# Side-chain swaps in a minibinder against a Devosia TfoX/Sxy family protein

A loop phenylalanine marks the binding site on the target, a TfoX/Sxy family protein from an unclassified Devosia. The site is also rich in methionines and basic side chains.

Target: MSMAMQELLDRLDAIIPPSLVYSRKKMFGGTALMVRGHMALWVGKEGNILVRVGKSGLETALQHEGTSLMEMTGRTMGGFVLVSGDVLEDEETLAFWLQTGLASVQILPPK

Starting 87-residue binder: SQQEEDLDAELELYVAIAEKEVKLFRKAGLLTPRERRVYRKIRRGYRIAKSLPKGSPRRREMRRKVDAFLDVFFELADEMKERVERQ

A model of the two together, with the target as the first chain:
Amino acid sequence: MSMAMQELLDRLDAIIPPSLVYSRKKMFGGTALMVRGHMALWVGKEGNILVRVGKSGLETALQHEGTSLMEMTGRTMGGFVLVSGDVLEDEETLAFWLQTGLASVQILPPK
Amino acid sequence: SQQEEDLDAELELYVAIAEKEVKLFRKAGLLTPRERRVYRKIRRGYRIAKSLPKGSPRRREMRRKVDAFLDVFFELADEMKERVERQ
Repeated sequence: MSMAMQELLDRLDAIIPPSLVYSRKKMFGGTALMVRGHMALWVGKEGNILVRVGKSGLETALQHEGTSLMEMTGRTMGGFVLVSGDVLEDEETLAFWLQTGLASVQILPPK
Repeated sequence: SQQEEDLDAELELYVAIAEKEVKLFRKAGLLTPRERRVYRKIRRGYRIAKSLPKGSPRRREMRRKVDAFLDVFFELADEMKERVERQ
């Protein structure tokens, strides 16, 4: 686990609601925050994150500073945005994106 | 529906991640026969799921099956990465 990733995970742990049932899962070099079997947020080695925003939330999310589309294998992944580590130094911004990911998972059926 | 679209997007992301990992393992000469077999099941199941009507019981069932194969694949991939990192 990289220093940037560990620091960000520690910061997230400090603001996750204590009543939330969640787990961590390693995936593609980072760590995903799993809620009821769904990825709410993923923390990368570079200190960036991938956030579930839902397909309906994508356009609005991309208006925020430091966001970009998730592209993989030449395809754009709907329903998620990447958020740069630069903007995540701000605690209100980190809390906003965590809340966004958690809220997006709440409307899904448990796995 | 919105829920079905979000579940499909989640599956698409996981399949894309698995595809990227398979390409990396193959390039490094690390792709095992079991990883290859599990990935083939993922690809086949995903193509079948995409061919089925959105919201249909069969599509939901196929999505669930692909999710299970993805869990197996990512466990195998994590074990491989840990082994390489140790030695």

Helix 1 of the binder lies along target Phe28, Arg52, Met72, Met77 and Phe80, while helix 3 meets several lysines. All structures and outcomes here are computed predictions, plausible but untested by measurement. Swapped residues belong to the binder, and the partners they touch to the target.

1. The first round swaps leucine 7 to serine, glutamate 10 to glycine and lysine 81 to methionine. Leu7 contacts Leu108 and Pro109, Glu10 engages His38, Arg52 and Lys111, and Lys81 grazes Phe28 and Gly29. The swaps may render the binder less potent than the starting design. All three positions lose most or all contact, and glycine may also loosen helix 1.

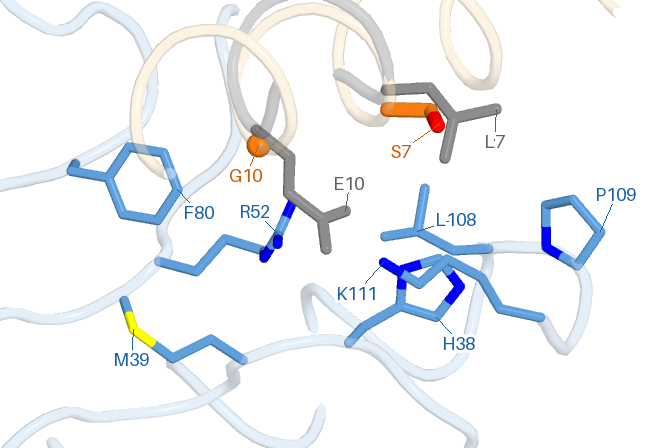
Glutamate 10 to glycine and leucine 7 to serine (old side chains gray, new orange), with target His38, Arg52 and Leu108 in blue. Throughout, dashed lines are the polar contacts of just the one model drawn; the text counts only contacts that most of the models share.

2. Alanine 9 goes to aspartate, leucine 13 to isoleucine and glutamate 19 to serine. Ala9 touches Lys55, Leu13 meets Met77 and Phe80, and Glu19 reaches Thr73 and Arg75. Against the running best, the predicted result is a poorer binder. Asp9 shifts to Gly78, Ile13 keeps both partners and Ser19 loses the Arg75 salt bridge; their effects cannot be separated.

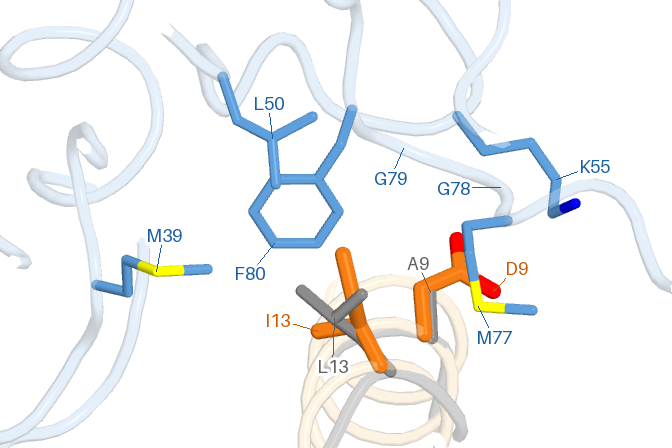
Leucine 13 to isoleucine and alanine 9 to aspartate, with target Lys55, Met77 and Phe80.

3. Modeled here is isoleucine 17 to threonine, at a position resting on Phe28 and Met72, and it appears to leave binding about unaffected. Threonine, also beta-branched, keeps only the Phe28 contact, which may suffice.

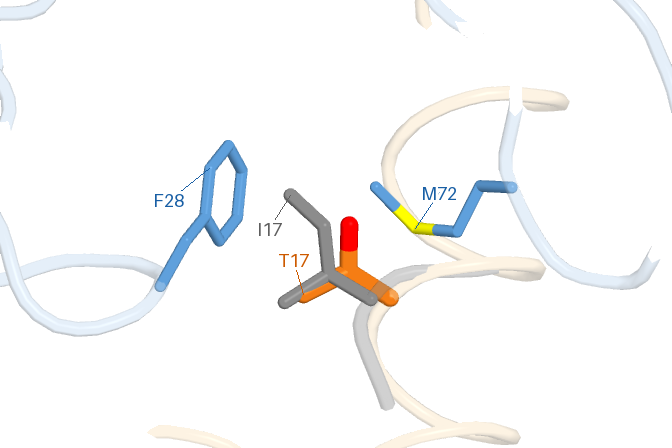
Isoleucine 17 to threonine, with target Phe28 and Met72.

4. This round swaps glutamate 5 to aspartate, leucine 13 to alanine and lysine 20 to glutamate. Glu5 grazes Lys55, Leu13 meets Met77 and Phe80, and Lys20 lacks a lasting partner. The combination seems to diminish predicted affinity. Glu20 reaches Met72 and Thr73, but Ala13 scarcely meets its partners, probably leaving a hydrophobic gap.

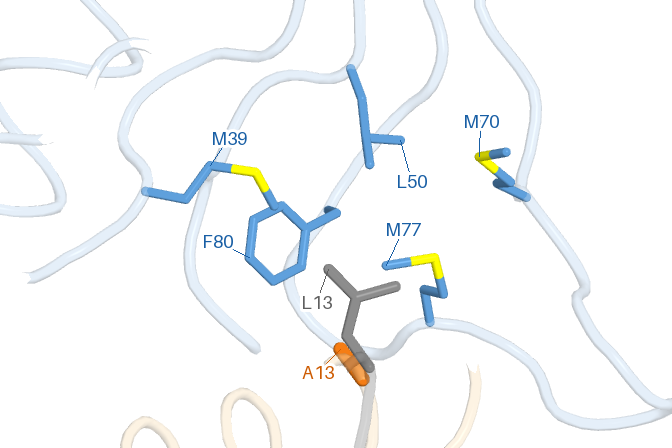
Leucine 13 to alanine, with target Met77 and Phe80.

5. Swapping the unengaged lysine 20 to valine may render the binder more potent than the running best. Val20 settles against Phe28 and Met72, likely extending the nonpolar face of helix 1 and shielding both from water. The swap is carried forward.

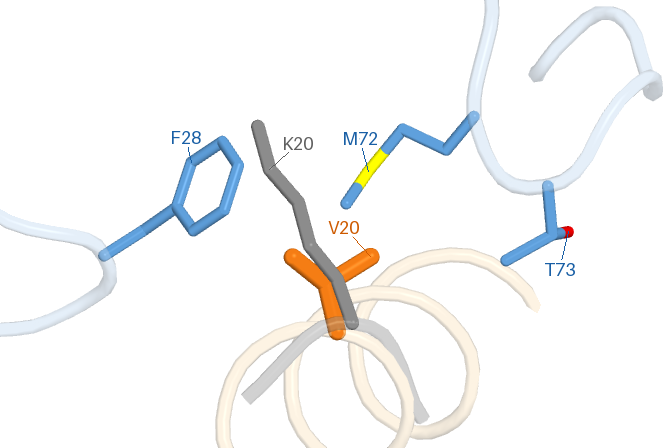
Lysine 20 to valine, with target Phe28, Met72 and Thr73.

6. In helix 3, aspartate 67 goes to asparagine, aspartate 78 to serine and lysine 81 to tyrosine. Asp67 pairs with Lys111, Asp78 contacts Lys26, and Lys81 grazes Phe28 and Gly29. The swaps are predicted to yield a better binder, and all are kept. Positions 67 and 78 lose contact, while Tyr81 lies against Lys26 and Gly29. Its broad ring may help, though its contribution is not isolated.

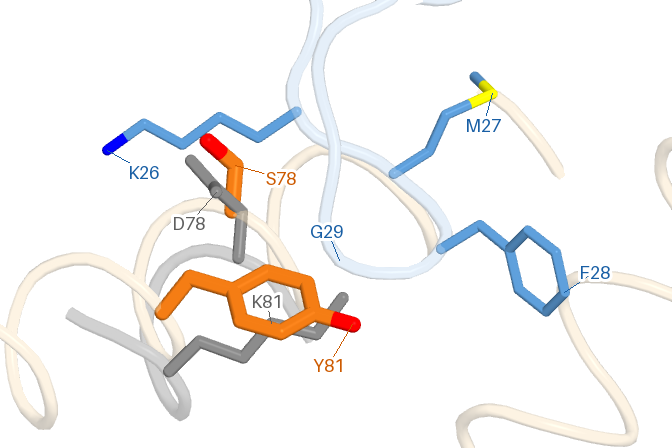
Lysine 81 to tyrosine and aspartate 78 to serine, with target Lys26 through Gly29.

7. Modeled next are glutamate 10 to serine, alanine 16 to tyrosine and phenylalanine 74 to tryptophan. Glu10 engages His38 and Arg52, Ala16 meets Met72 and Met77, and Phe74 touches Met27. The set appears to impair modeled binding greatly. Both new rings retain their partners, but binder Ile17 and Val20 lose target Met72, suggesting that added bulk displaces helix 1.

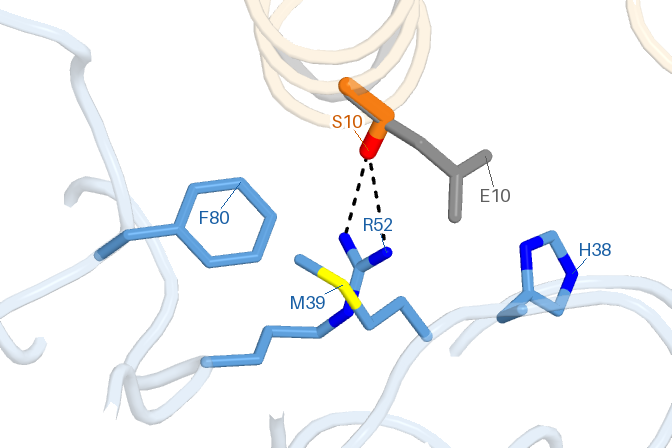
Glutamate 10 to serine, with target His38 and Arg52.

8. Swapping glutamate 19 to alanine, where the old side chain leans on Thr73, seems to leave predicted affinity about intact. Alanine only brushes Thr73, so that contact probably matters little.

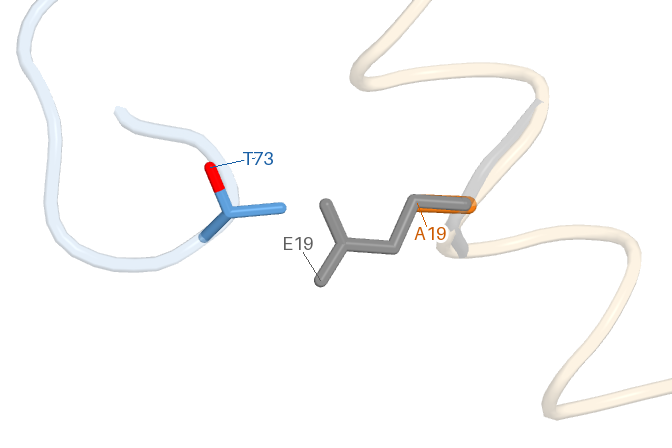
Glutamate 19 to alanine, with target Thr73.

9. Glutamine 2 goes to phenylalanine, glutamate 10 to leucine and serine 78 to aspartate. Gln2 grazes Lys55 and Ser56, Glu10 engages His38 and Arg52, and Ser78 brushes Lys26. These swaps may render the binder far less potent in the model. Phe2 gains Ile107 and Asp78 pairs with Lys25, but Leu10 covers His38 and Arg52 without satisfying their polar groups, one possible cost.

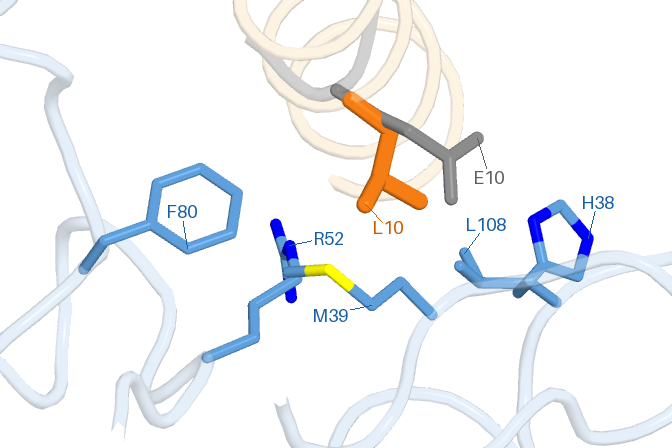
Glutamate 10 to leucine, with target His38, Arg52 and Phe80.

10. Glutamate 10 to serine now comes alone; Glu10 hydrogen-bonds to His38 and forms a salt bridge with Arg52. The swap is predicted to leave the binder essentially unchanged. Serine hydrogen-bonds to Arg52, apparently an adequate substitute, which implicates the aromatic swaps, or the combination, in round 7.

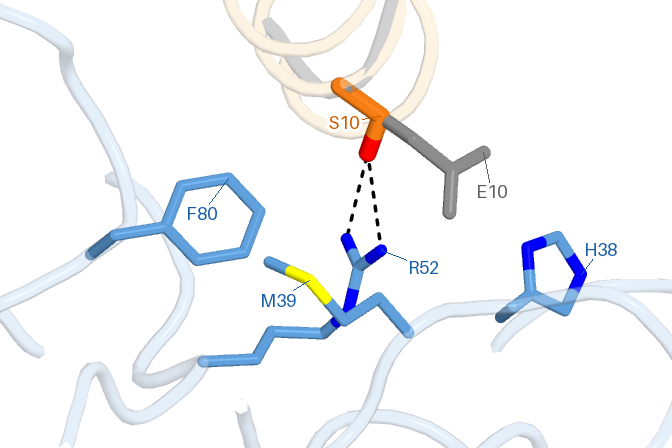
Glutamate 10 to serine, with target His38, Met39 and Arg52.

11. Modeled here is glutamate 82 to aspartate, at a residue lying against and ion-paired with Lys26, and it appears to leave binding about unaffected. The shorter acid keeps the salt bridge, so length seems unimportant.

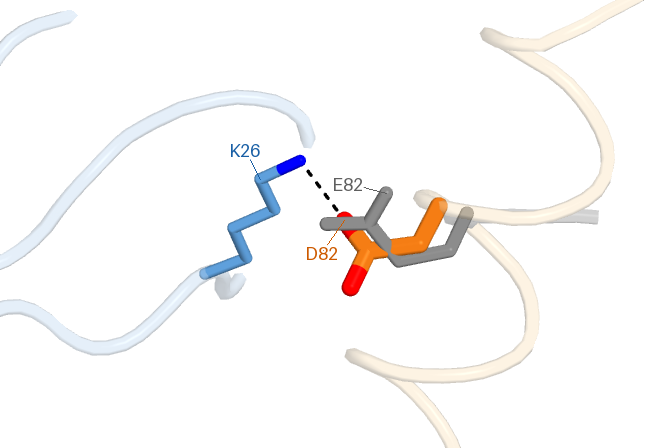
Glutamate 82 to aspartate, with target Lys26.

12. This round swaps leucine 7 to phenylalanine, glutamate 10 to isoleucine and leucine 13 to arginine. Leu7 touches Pro109, Glu10 engages His38 and Arg52, and Leu13 sits among Leu50, Met77 and Phe80. The set seems to diminish predicted affinity sharply. The binder cannot be placed reliably, so its contacts are unknown; a charge in the hydrophobic pocket is one plausible cause.

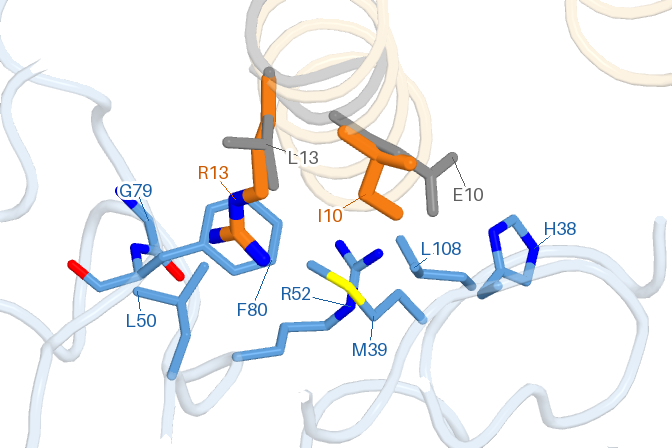
Glutamate 10 to isoleucine and leucine 13 to arginine, overlaid on the earlier design's pose, with target Leu50, Arg52 and Phe80.

13. Leucine 13 to alanine is tried alone, at the contact with Leu50, Met77 and Phe80. It may render the binder far less potent in the model. Ala13 retains only Phe80, and binder Glu12 and Ala16 also lose target Met77. Leucine probably fills the pocket and seats the neighboring helix turns.

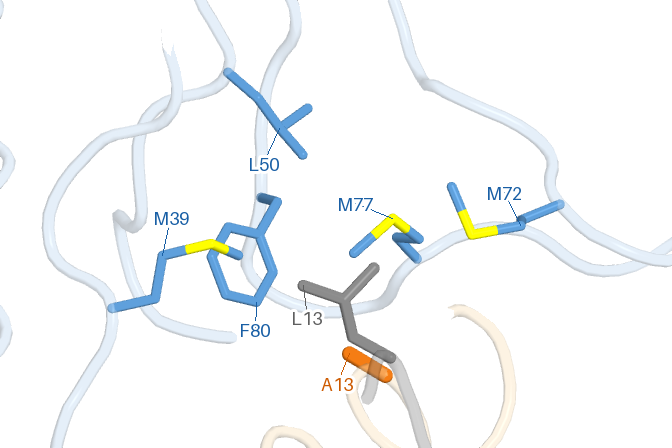
Leucine 13 to alanine, with target Leu50, Met77 and Phe80.

14. Leucine 7 goes to isoleucine, leucine 13 to lysine and glutamate 85 to arginine. Leu7 touches Pro109, Leu13 occupies its pocket, and Glu85 pairs with Lys26. The predicted result is a far poorer binder. No dependable arrangement emerges to explain it, though burying Lys13 or setting Arg85 against a target lysine could be costly.

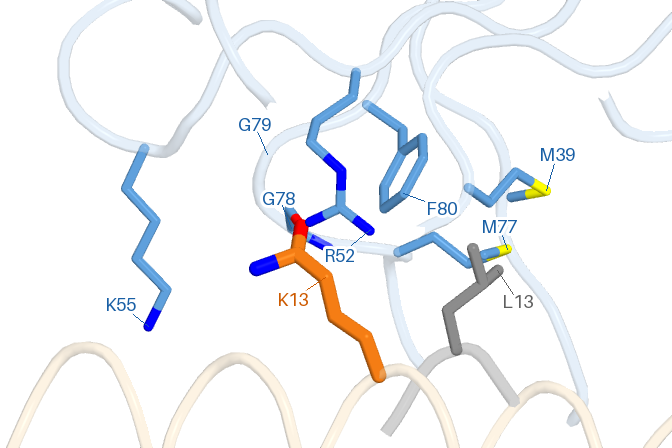
Leucine 13 to lysine, with target Met39, Met77 and Phe80.

15. Modeled next is glutamate 21 to glutamine; Glu21 rests on Phe28 and hydrogen-bonds to its backbone. The swap appears to impair predicted binding. Both contacts persist, so they do not explain the result; a neutral amide may accept that hydrogen bond less strongly than a carboxylate.

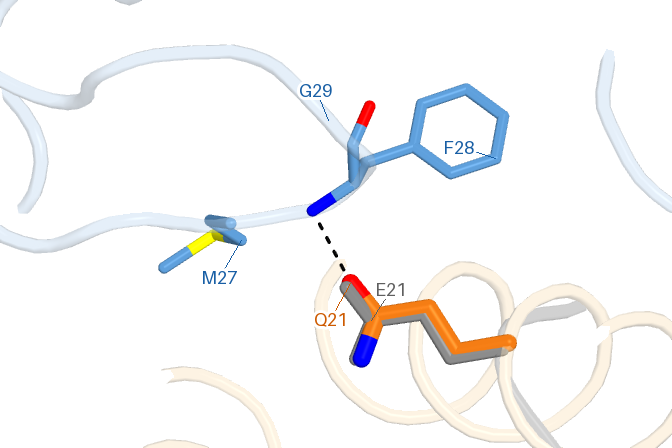
Glutamate 21 to glutamine, with target Met27, Phe28 and Gly29.

16. Swapping glutamate 12 to isoleucine, where the acid pairs with Arg75 and touches Met77, seems to leave predicted affinity about intact. Isoleucine lies against both, perhaps offsetting the lost salt bridge with nonpolar contact.

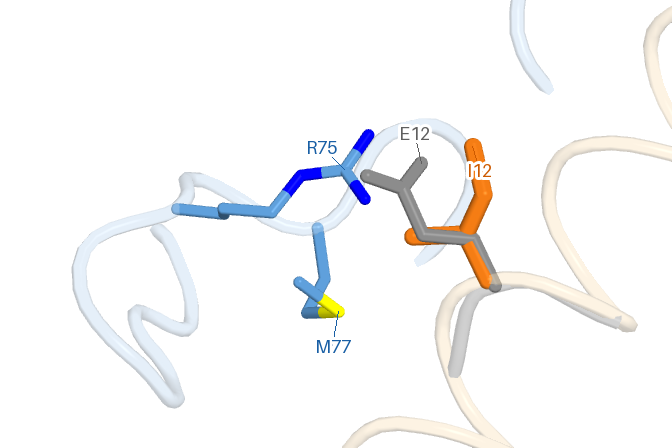
Glutamate 12 to isoleucine, with target Arg75 and Met77.

17. Glutamine 2 goes to serine, tyrosine 14 to tryptophan and glutamate 82 to tryptophan. Gln2 grazes Lys55 and Ser56, Tyr14 hydrogen-bonds to the Met39 backbone, and Glu82 pairs with Lys26. These swaps may render the binder less potent in the model. Trp14 spreads over Met27, Met34 and Met39, but losing the hydrogen bond and salt bridge may outweigh that gain.

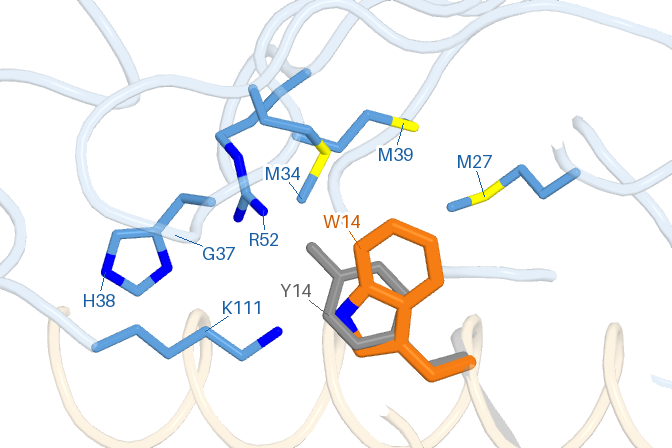
Tyrosine 14 to tryptophan, with target Met27, Met34 and Met39.

18. Glutamate 21 to aspartate shortens the acid that touches Phe28 and bonds to its backbone. Against the running best, it is predicted to yield a better binder, and it is kept. The hydrogen bond survives, while binder Ser78 gains one to the Lys26 backbone and binder Tyr81 reaches Met27. The shorter side chain may let helix 3 settle closer.

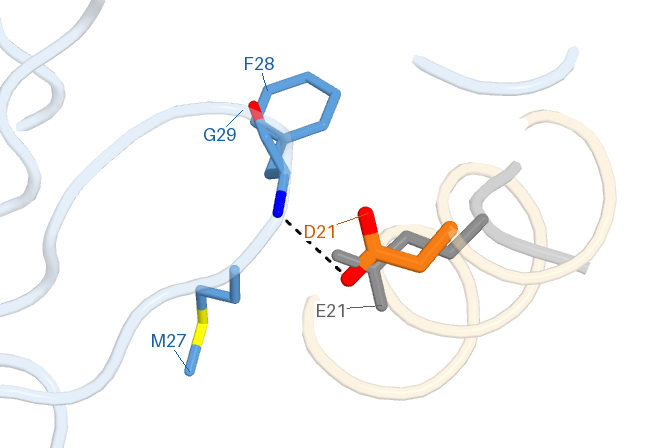
Glutamate 21 to aspartate, with target Met27, Phe28 and Gly29.

The overall best design carries Val20, Asp21, Asn67, Ser78 and Tyr81. It is predicted to bind far better than the start, with a confidently modeled interface.

Final binder: SQQEEDLDAELELYVAIAEVDVKLFRKAGLLTPRERRVYRKIRRGYRIAKSLPKGSPRRREMRRKVNAFLDVFFELASEMYERVERQ

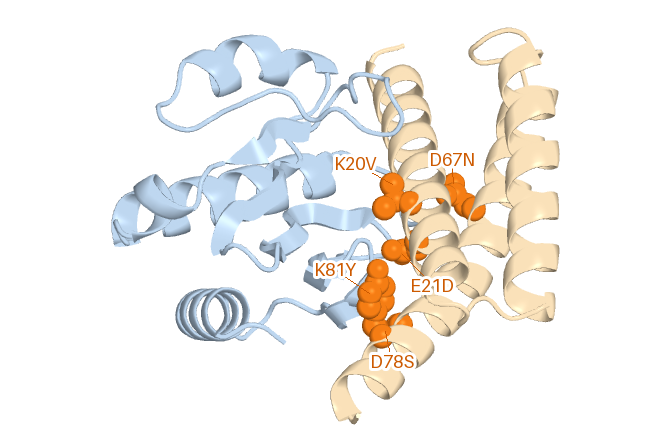
The final complex, with the target pale blue, the binder pale orange and side chains that differ from the start as orange spheres.

The predictions favor a nonpolar face on helix 1. Binder Leu13 fills the pocket of target Met39, Leu50, Met77 and Phe80, while binder Ala16, Ile17 and Val20 together cover target Phe28, Met72 and Met77. Beside this face they favor a short acid at position 21 for the target Phe28 backbone, glutamate or serine at 10 for target Arg52, and possibly tyrosine at 14 for the target Met39 backbone. On helix 3, Asn67, Ser78 and Tyr81 are favored as a set, with nearby acids facing the target's lysines. Binder positions 12, 17, 19 and 82 each tolerate the single swap tried.

The predictions disfavor alanine at binder position 13 and glutamine at 21. Less certainly, because these swaps come in groups, they also disfavor a positive charge at 13, glycine or a hydrophobic residue at 10, and bulkier residues at 16 and 74.